Q: What stands out at this site on YxiS, a protein from Bacillales?

A: A phenylalanine, whose greasy ring sits on a largely helical surface rich in aspartate and glutamate. The binder is a nanobody, numbered sequentially along its chain, as is the target. All structures and effects on binding here are computed predictions, not measurements.

Q: Here is the target, which may be one domain of the protein: MEYESREDFIIKKYQQDEETMVRVFVQWCVNHKIDPLALYTAAYPSQAENQLLKTAMEETEAFEYDIGGDVLLEVLQSFGNDDLAFEVANAMEKLPREE

And the starting nanobody: QVQLVESGGGLVQAGGSLRLSCAASGFTSDITLTAWYRQAPGKEREWVAAILVLTGSTKYADSVKGRFTISRDNAKNTVYLQMNSLKPEDTAVYYCYVQRYRQYWGQGTQVTVSA

Predicted structure:
Amino acid sequence: MEYESREDFIIKKYQQDEETMVRVFVQWCVNHKIDPLALYTAAYPSQAENQLLKTAMEETEAFEYDIGGDVLLEVLQSFGNDDLAFEVANAMEKLPREE
Amino acid sequence: QVQLVESGGGLVQAGGSLRLSCAASGFTSDITLTAWYRQAPGKEREWVAAILVLTGSTKYADSVKGRFTISRDNAKNTVYLQMNSLKPEDTAVYYCYVQRYRQYWGQGTQVTVSA
């Protein structure tokens, strides 16, 4: 990955991190048999469909690796997706206790 | 060992106030969300309020909006629930909740609001 300035690095990283954020969110949902669109729509009922979300949902299969809820919540907060973070947290409360 | 300890519950008359505290200890990584849930006799446990630690954003159940305030003291790793204008319907055991890798619960503190 190549960056020309610090500002360019931050902009390019943020753009790449948005796709990564959506894919982490979708992966977590699929792993727990939760519909990502249901949570997204609950958080953002007035927004148009998100193409990154659609693409991630089409490409994502369940994975044995457990994505940590704390990692997902931290990523969502870093992108200012607090409403989605609250929906994810609500869904996490209903999951089986680990250990 | 992860431990959540609630305090501040008790008996109060309708219209009164209580402040609940939850001290968190034993976590090996930063906490990202804390919340309060409650369970009245014969009912399912329900969410009351939550705070996102990184952004500070809060969210409340409709039944408590405007009456309850969740807050956090990061230095003490303690979350609070200020409960004002209490109603008999608020009578429940209140549980501290922390989301990290998995869910963590406190032991609960009883809040009883008499008419």

The first step swaps the binder's Ser57Pro, in CDR2. What happens?

A: It is predicted to destabilize the complex severely. Ser57 hydrogen-bonds to the target's Asp82 and lies against that phenylalanine, Phe86. Proline has no donor and constrains the backbone, which may be why no reliable binding mode emerges. The starting design remains the current lead.

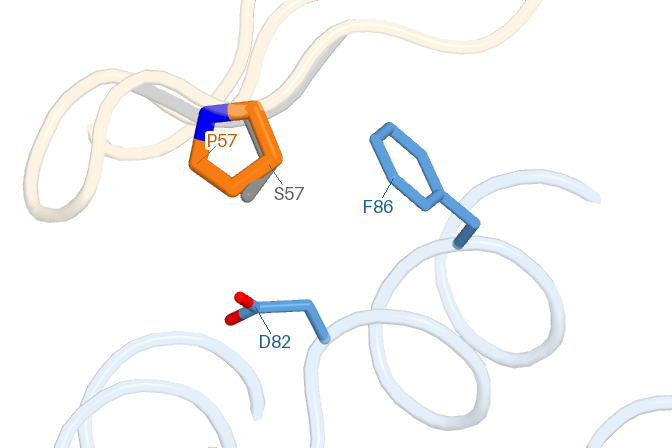
Ser57Pro beside target Asp82 and Phe86, with the old side chain gray, the new one orange and target residues blue. These views use one predicted model apiece and draw its polar contacts as dashes; only those that persist from model to model count as bonds in the text.

Q: What about Leu54Ile/Tyr101Phe, in CDR2 and CDR3?

A: The pair underperforms badly in silico. Leu54 rests on the target's Glu74 and Gln77, with a backbone hydrogen bond to Gln77, while Tyr101 hydrogen-bonds to Asp66 and touches Gly68. Isoleucine changes the branching and phenylalanine lacks the hydroxyl, but the variant's placement is too uncertain to blame either.

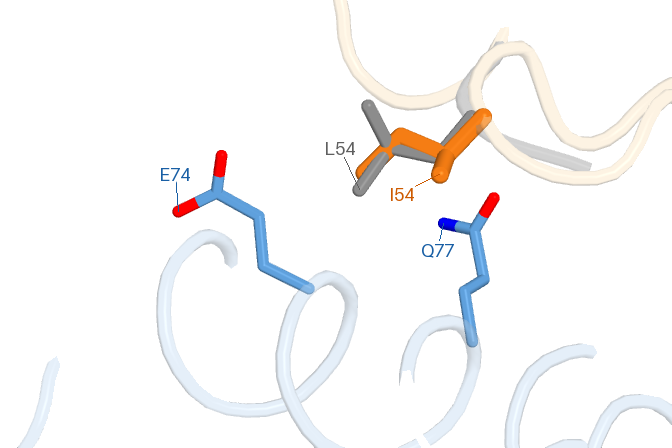
Leu54Ile with target Glu74 and Gln77.

Q: And Thr55Lys/Ser57Asn, both in CDR2?

A: That design is far less likely to bind, by the model, and has no dependable pose. Both original residues hydrogen-bond to the target's Asp82, and Thr55 also engages Gln77. Lysine might seem to suit an acid, but longer side chains may not fit where two short hydroxyl-bearing ones do. Their separate effects are unknown.

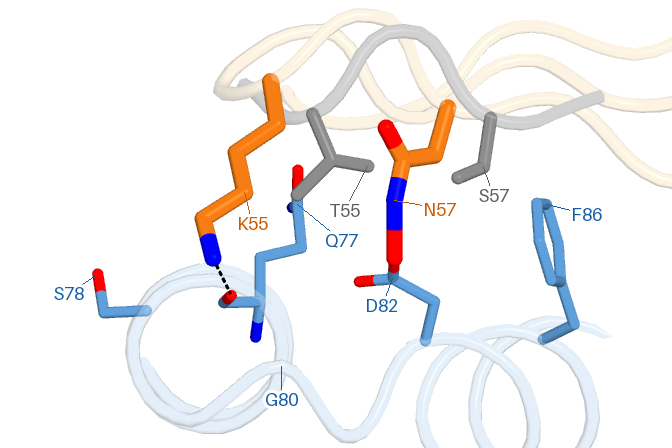
Thr55Lys/Ser57Asn around target Gln77, Asp82 and Phe86.

Q: How does Gln99Glu in CDR3 fare?

A: The predicted effect is neutral, so the lead stays. Glutamate lies against the target's Leu73 and Met92 just as glutamine does. The two are nearly the same shape, which suggests that this contact depends more on shape than on charge.

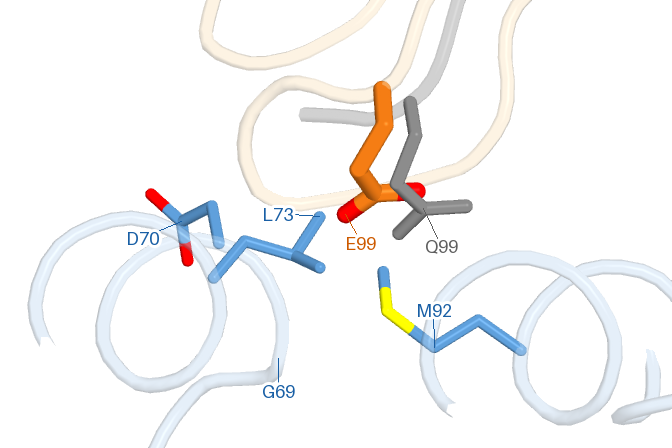
Gln99Glu near target Leu73 and Met92.

Q: What does Ser57Val do?

A: It is expected to reduce affinity sharply, with no trustworthy pose. Valine could in principle suit the target's Phe86, but it is bulkier than serine and cannot hydrogen-bond to Asp82 through its side chain. Together with proline, it points to a need for a small hydroxyl-bearing residue.

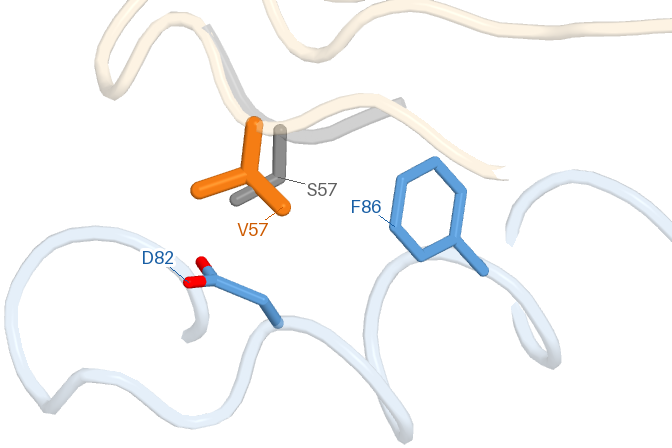
Ser57Val beside target Asp82 and Phe86.

Q: And Leu54Thr?

A: It performs about as well as the lead in silico and is not adopted. Threonine keeps the contacts with the target's Gln77 and trades leucine's packing against Glu74 for a hydrogen bond. Meanwhile the binder's Thr32 loses its backbone bond to Gln77, so gains and losses may cancel.

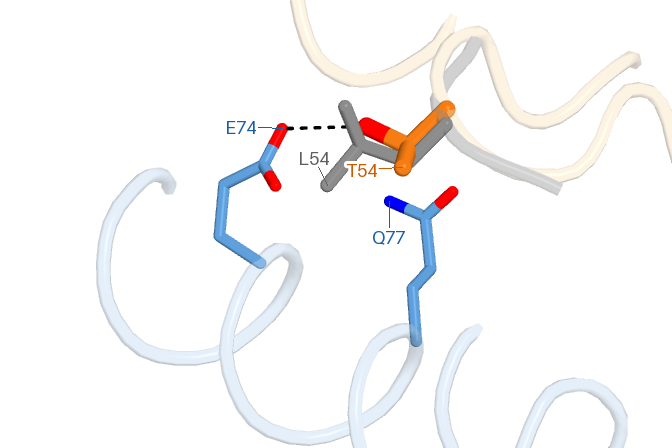
Leu54Thr with target Glu74 and Gln77.

Q: What comes of Tyr101Arg?

A: It is predicted to stabilize the complex and becomes the current lead. Tyrosine's hydrogen bond to the target's Asp66 and its contact with Gly68 give way to a salt bridge with Asp66. A long, positive side chain plausibly suits this acidic loop.

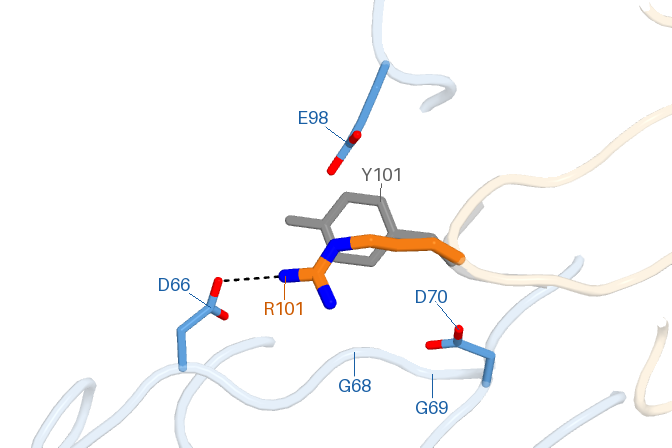
Tyr101Arg among target Asp66, Gly68 and Asp70.

Q: With Arg101 in place, what about Leu52Met in CDR2?

A: The predicted effect is strongly negative. Leu52 nestles among the target's Gln77, Asp82, Ala85 and Phe86, and with methionine the nanobody has no convincing placement. Methionine is hydrophobic too, but unbranched and more flexible, so greasiness alone seems insufficient.

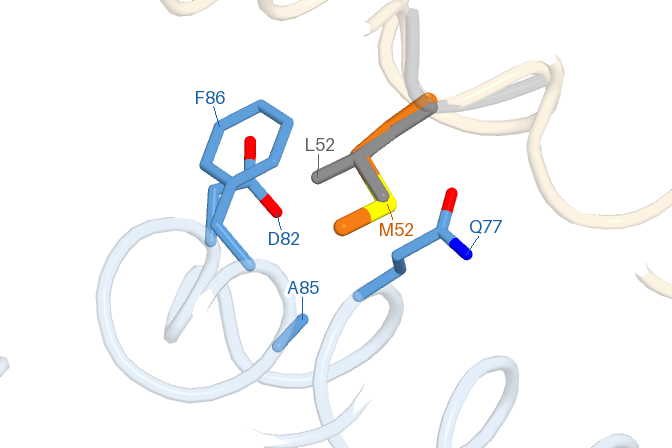
Leu52Met amid target Gln77, Asp82, Ala85 and Phe86.

Q: How about Thr32Ile/Thr58Asp, in CDR1 and CDR2?

A: By the model, binding becomes much less likely, and the pose is unresolved. In the lead, Thr32 touches the target's Asp70 and Leu73 and bonds to Gln77 through its backbone, whereas Thr58 only grazes Phe86. Isoleucine removes a hydroxyl and aspartate adds negative charge near an acidic target. Either could be responsible.

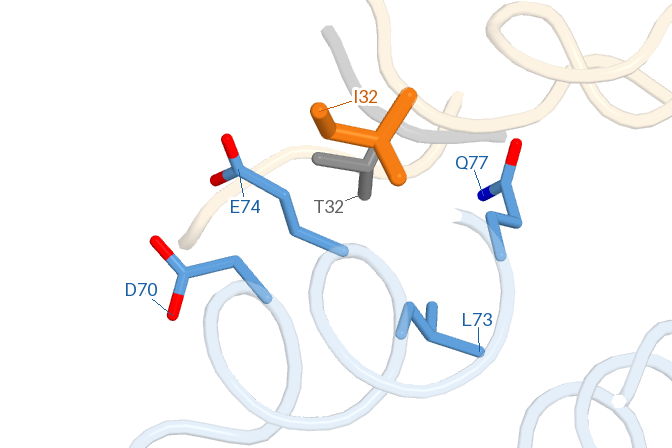
Thr32Ile with target Asp70, Leu73, Glu74 and Gln77.

Q: What happens with Leu52Arg?

A: It falls far short of the lead in silico, with no reliable pose. The target's Asp82 offers a possible charge partner, but arginine would also have to fit against Ala85 and Phe86, probably a poor home for a large charged group.

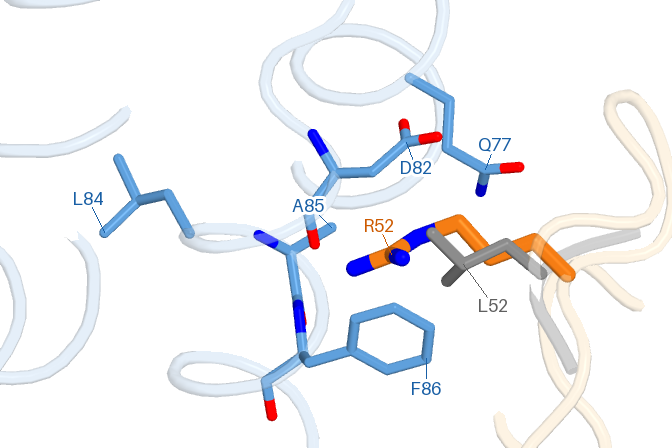
Leu52Arg laid onto the earlier design's pose, near target Asp82, Ala85 and Phe86.

Q: And Leu52Gly?

A: A steep drop in affinity is expected, and again no pose is dependable. Glycine removes the side chain that fills the space between the target's Gln77 and Phe86, and may loosen the loop as well. Excess bulk therefore cannot be the only problem at this position.

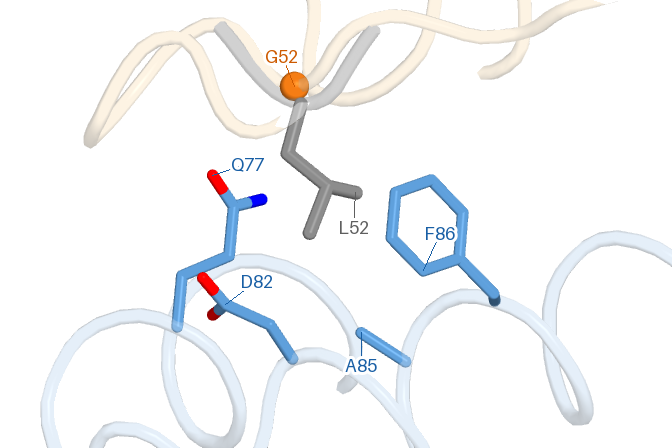
Leu52Gly laid onto the earlier design's pose, facing target Gln77, Asp82, Ala85 and Phe86.

Q: What does Thr32Arg do?

A: It outperforms the lead in silico and is carried forward. Arginine keeps threonine's contacts with the target's Asp70, Leu73 and Gln77, and extends to Glu74, lying against it and forming a salt bridge. The binder's Arg100 also gains a backbone-to-backbone hydrogen bond with Asp70. Reach, charge or that extra bond could account for the gain.

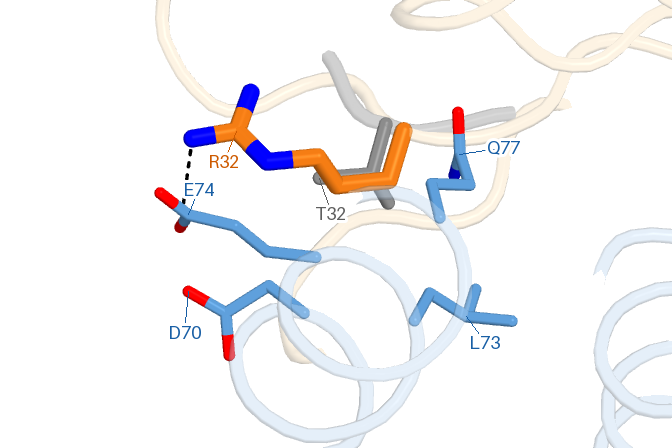
Thr32Arg with target Asp70, Leu73, Glu74 and Gln77.

Q: And Leu33Tyr/Arg100Ser, in CDR1 and CDR3?

A: Together they are expected to enhance affinity, and both join the current lead. Leu33 touches only the target's Ala89, while the larger tyrosine ring reaches Phe86 too. Ser100 retains the backbone bond to Asp70, which needs no particular side chain. Elsewhere, the binder's Val53 gains a backbone bond to Gln77, and its Asp30 no longer sits close to the like-charged Asp70. Neither swap can be credited alone.

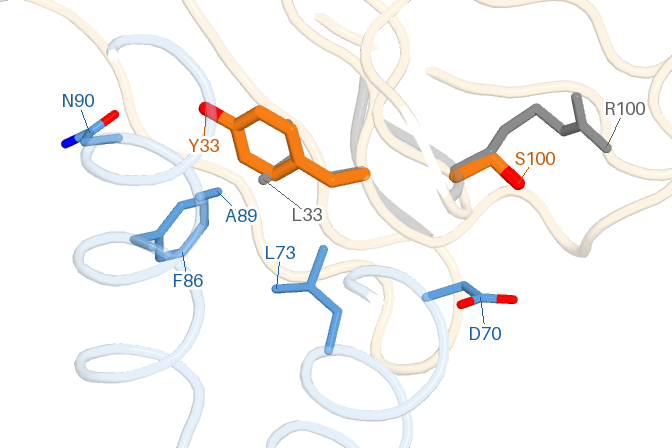
Leu33Tyr/Arg100Ser with target Asp70, Phe86 and Ala89.

Q: How does Leu52Thr fare on that design?

A: It is predicted to destabilize the complex greatly, leaving no credible pose. Threonine is branched, but shorter and more polar than leucine, so it probably cannot cover the target's Ala85 and Phe86 in the same way.

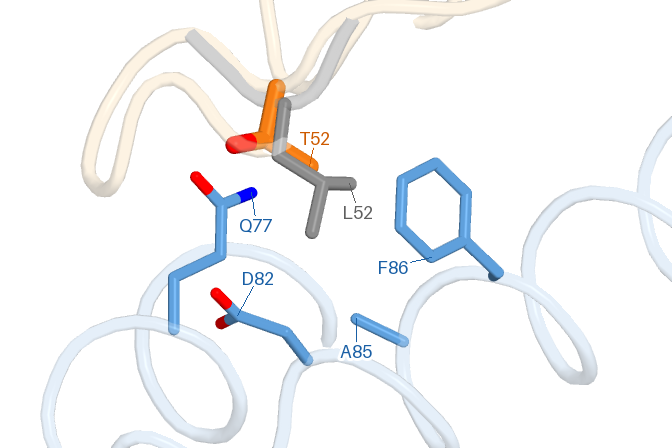
Leu52Thr laid onto the earlier design's pose, among target Gln77, Asp82, Ala85 and Phe86.

Q: What about Tyr97Phe in CDR3?

A: Predicted affinity is essentially unchanged, and the lead keeps tyrosine. Either ring lies against the target's Glu93, so the hydroxyl appears dispensable.

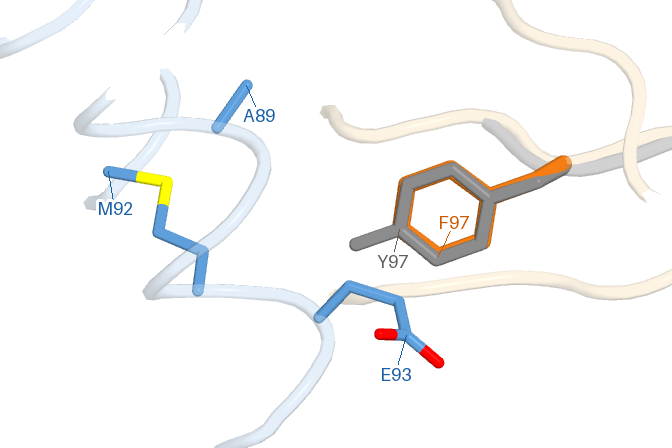
Tyr97Phe beside target Glu93.

Q: And Arg32Tyr?

A: It is about as likely to bind, by the model, and Arg32 stays. Tyrosine loses the salt bridge and the contact with the target's Leu73, yet still lies against Asp70 and Glu74 and keeps the backbone bond to Gln77. This suggests that arginine's advantage over threonine owes more to reaching Glu74 than to its charge.

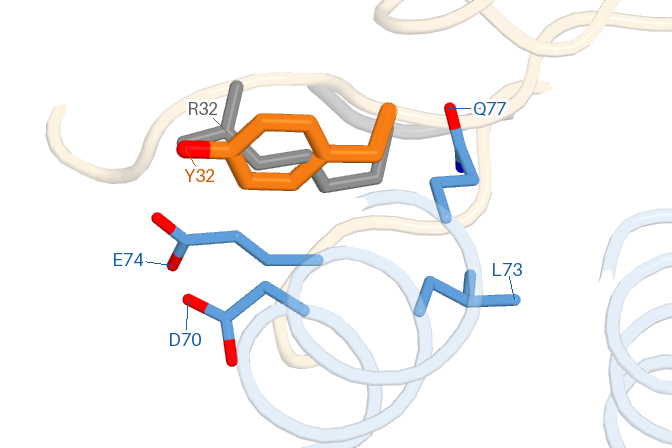
Arg32Tyr with target Asp70, Leu73, Glu74 and Gln77.

Q: What comes of Leu54Asn/Tyr97Ile?

A: The predicted effect is heavily negative. Asn54 holds on to the target's Gln77 but loses Glu74, and Ile97 makes no lasting contact where the ring met Glu93. The binder also loses Val53's bond to Gln77, Gln103's bond to the Met92 backbone, and Arg101's salt bridge, which in the current lead is with Asp70. Each swap drops a partner that the tolerated Thr54 and Phe97 retain, but their shares cannot be separated.

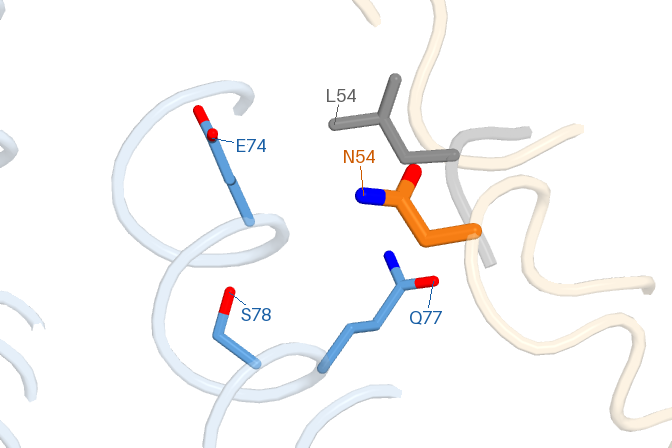
Leu54Asn near target Glu74 and Gln77.

Q: How about Leu52Asn?

A: It underperforms by a wide margin in silico, without a reliable pose. Asparagine roughly mimics leucine's outline but would put a polar amide against the target's Ala85 and Phe86. With the methionine result, this implies that both shape and hydrophobicity matter.

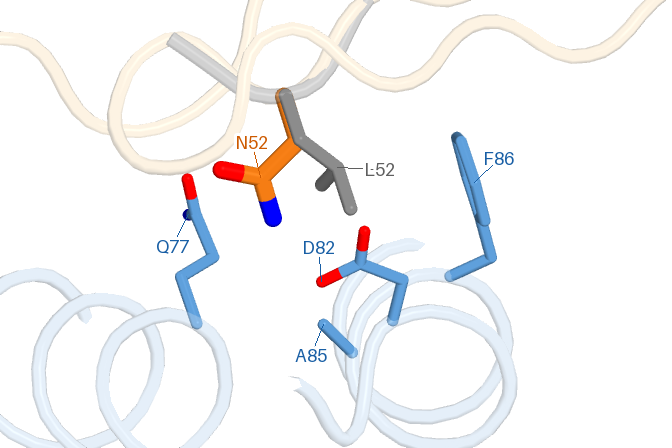
Leu52Asn laid onto the earlier design's pose, amid target Gln77, Asp82, Ala85 and Phe86.

Q: And Leu52Lys/Ser57Arg?

A: The pair is expected to reduce affinity drastically, and its placement is uncertain. Two long positive side chains replace leucine's packing and serine's hydrogen bond around the target's Asp82 and Phe86. Both positions are sensitive to single swaps, so either could suffice.

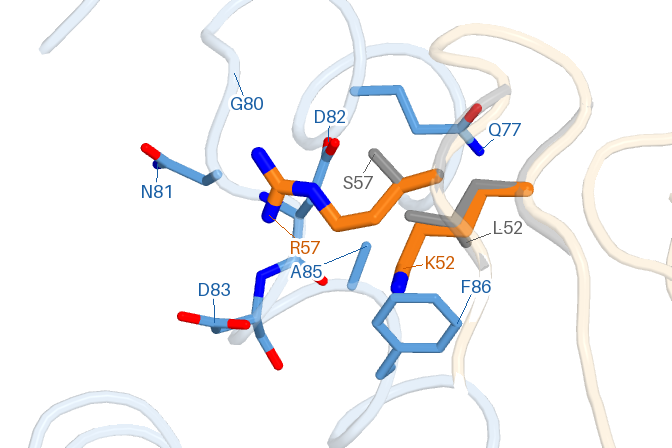
Leu52Lys/Ser57Arg laid onto the earlier design's pose, around target Gln77, Asp82 and Phe86.

Q: Which design comes out best overall?

A: The one carrying Thr32Arg/Leu33Tyr/Arg100Ser/Tyr101Arg, which far outperforms the start in silico and has a confidently predicted interface: QVQLVESGGGLVQAGGSLRLSCAASGFTSDIRYTAWYRQAPGKEREWVAAILVLTGSTKYADSVKGRFTISRDNAKNTVYLQMNSLKPEDTAVYYCYVQSRRQYWGQGTQVTVSA

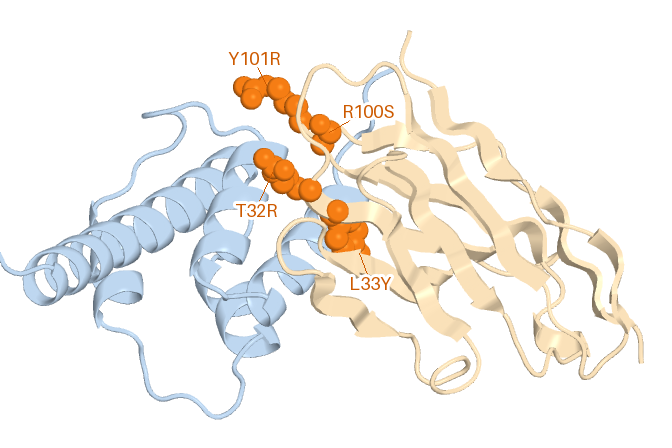
The whole final complex, target pale blue and binder pale orange, with side chains that differ from the start as orange spheres.

Q: So what does this target want from a binder?

A: The predictions favor a close CDR2 fit around the target's Gln77, Asp82 and Phe86. On the binder, that means leucine at 52, serine at 57, and probably threonine at 55, which is changed only in a pair. Position 54 accepts leucine or threonine, both of which reach the target's Glu74.

Around that core, they favor a large residue such as arginine or tyrosine at binder position 32, and arginine at 101 facing the target's Asp66 and Asp70. Tyr33, against the target's Phe86 and Ala89, is favored jointly with Ser100. Either ring at binder position 97 suits the target's Glu93, and glutamine or glutamate serves at 99.

They disfavor reshaping Leu52, removing Ser57's hydroxyl, or crowding long positive side chains around the target's Asp82 simply because it is acidic.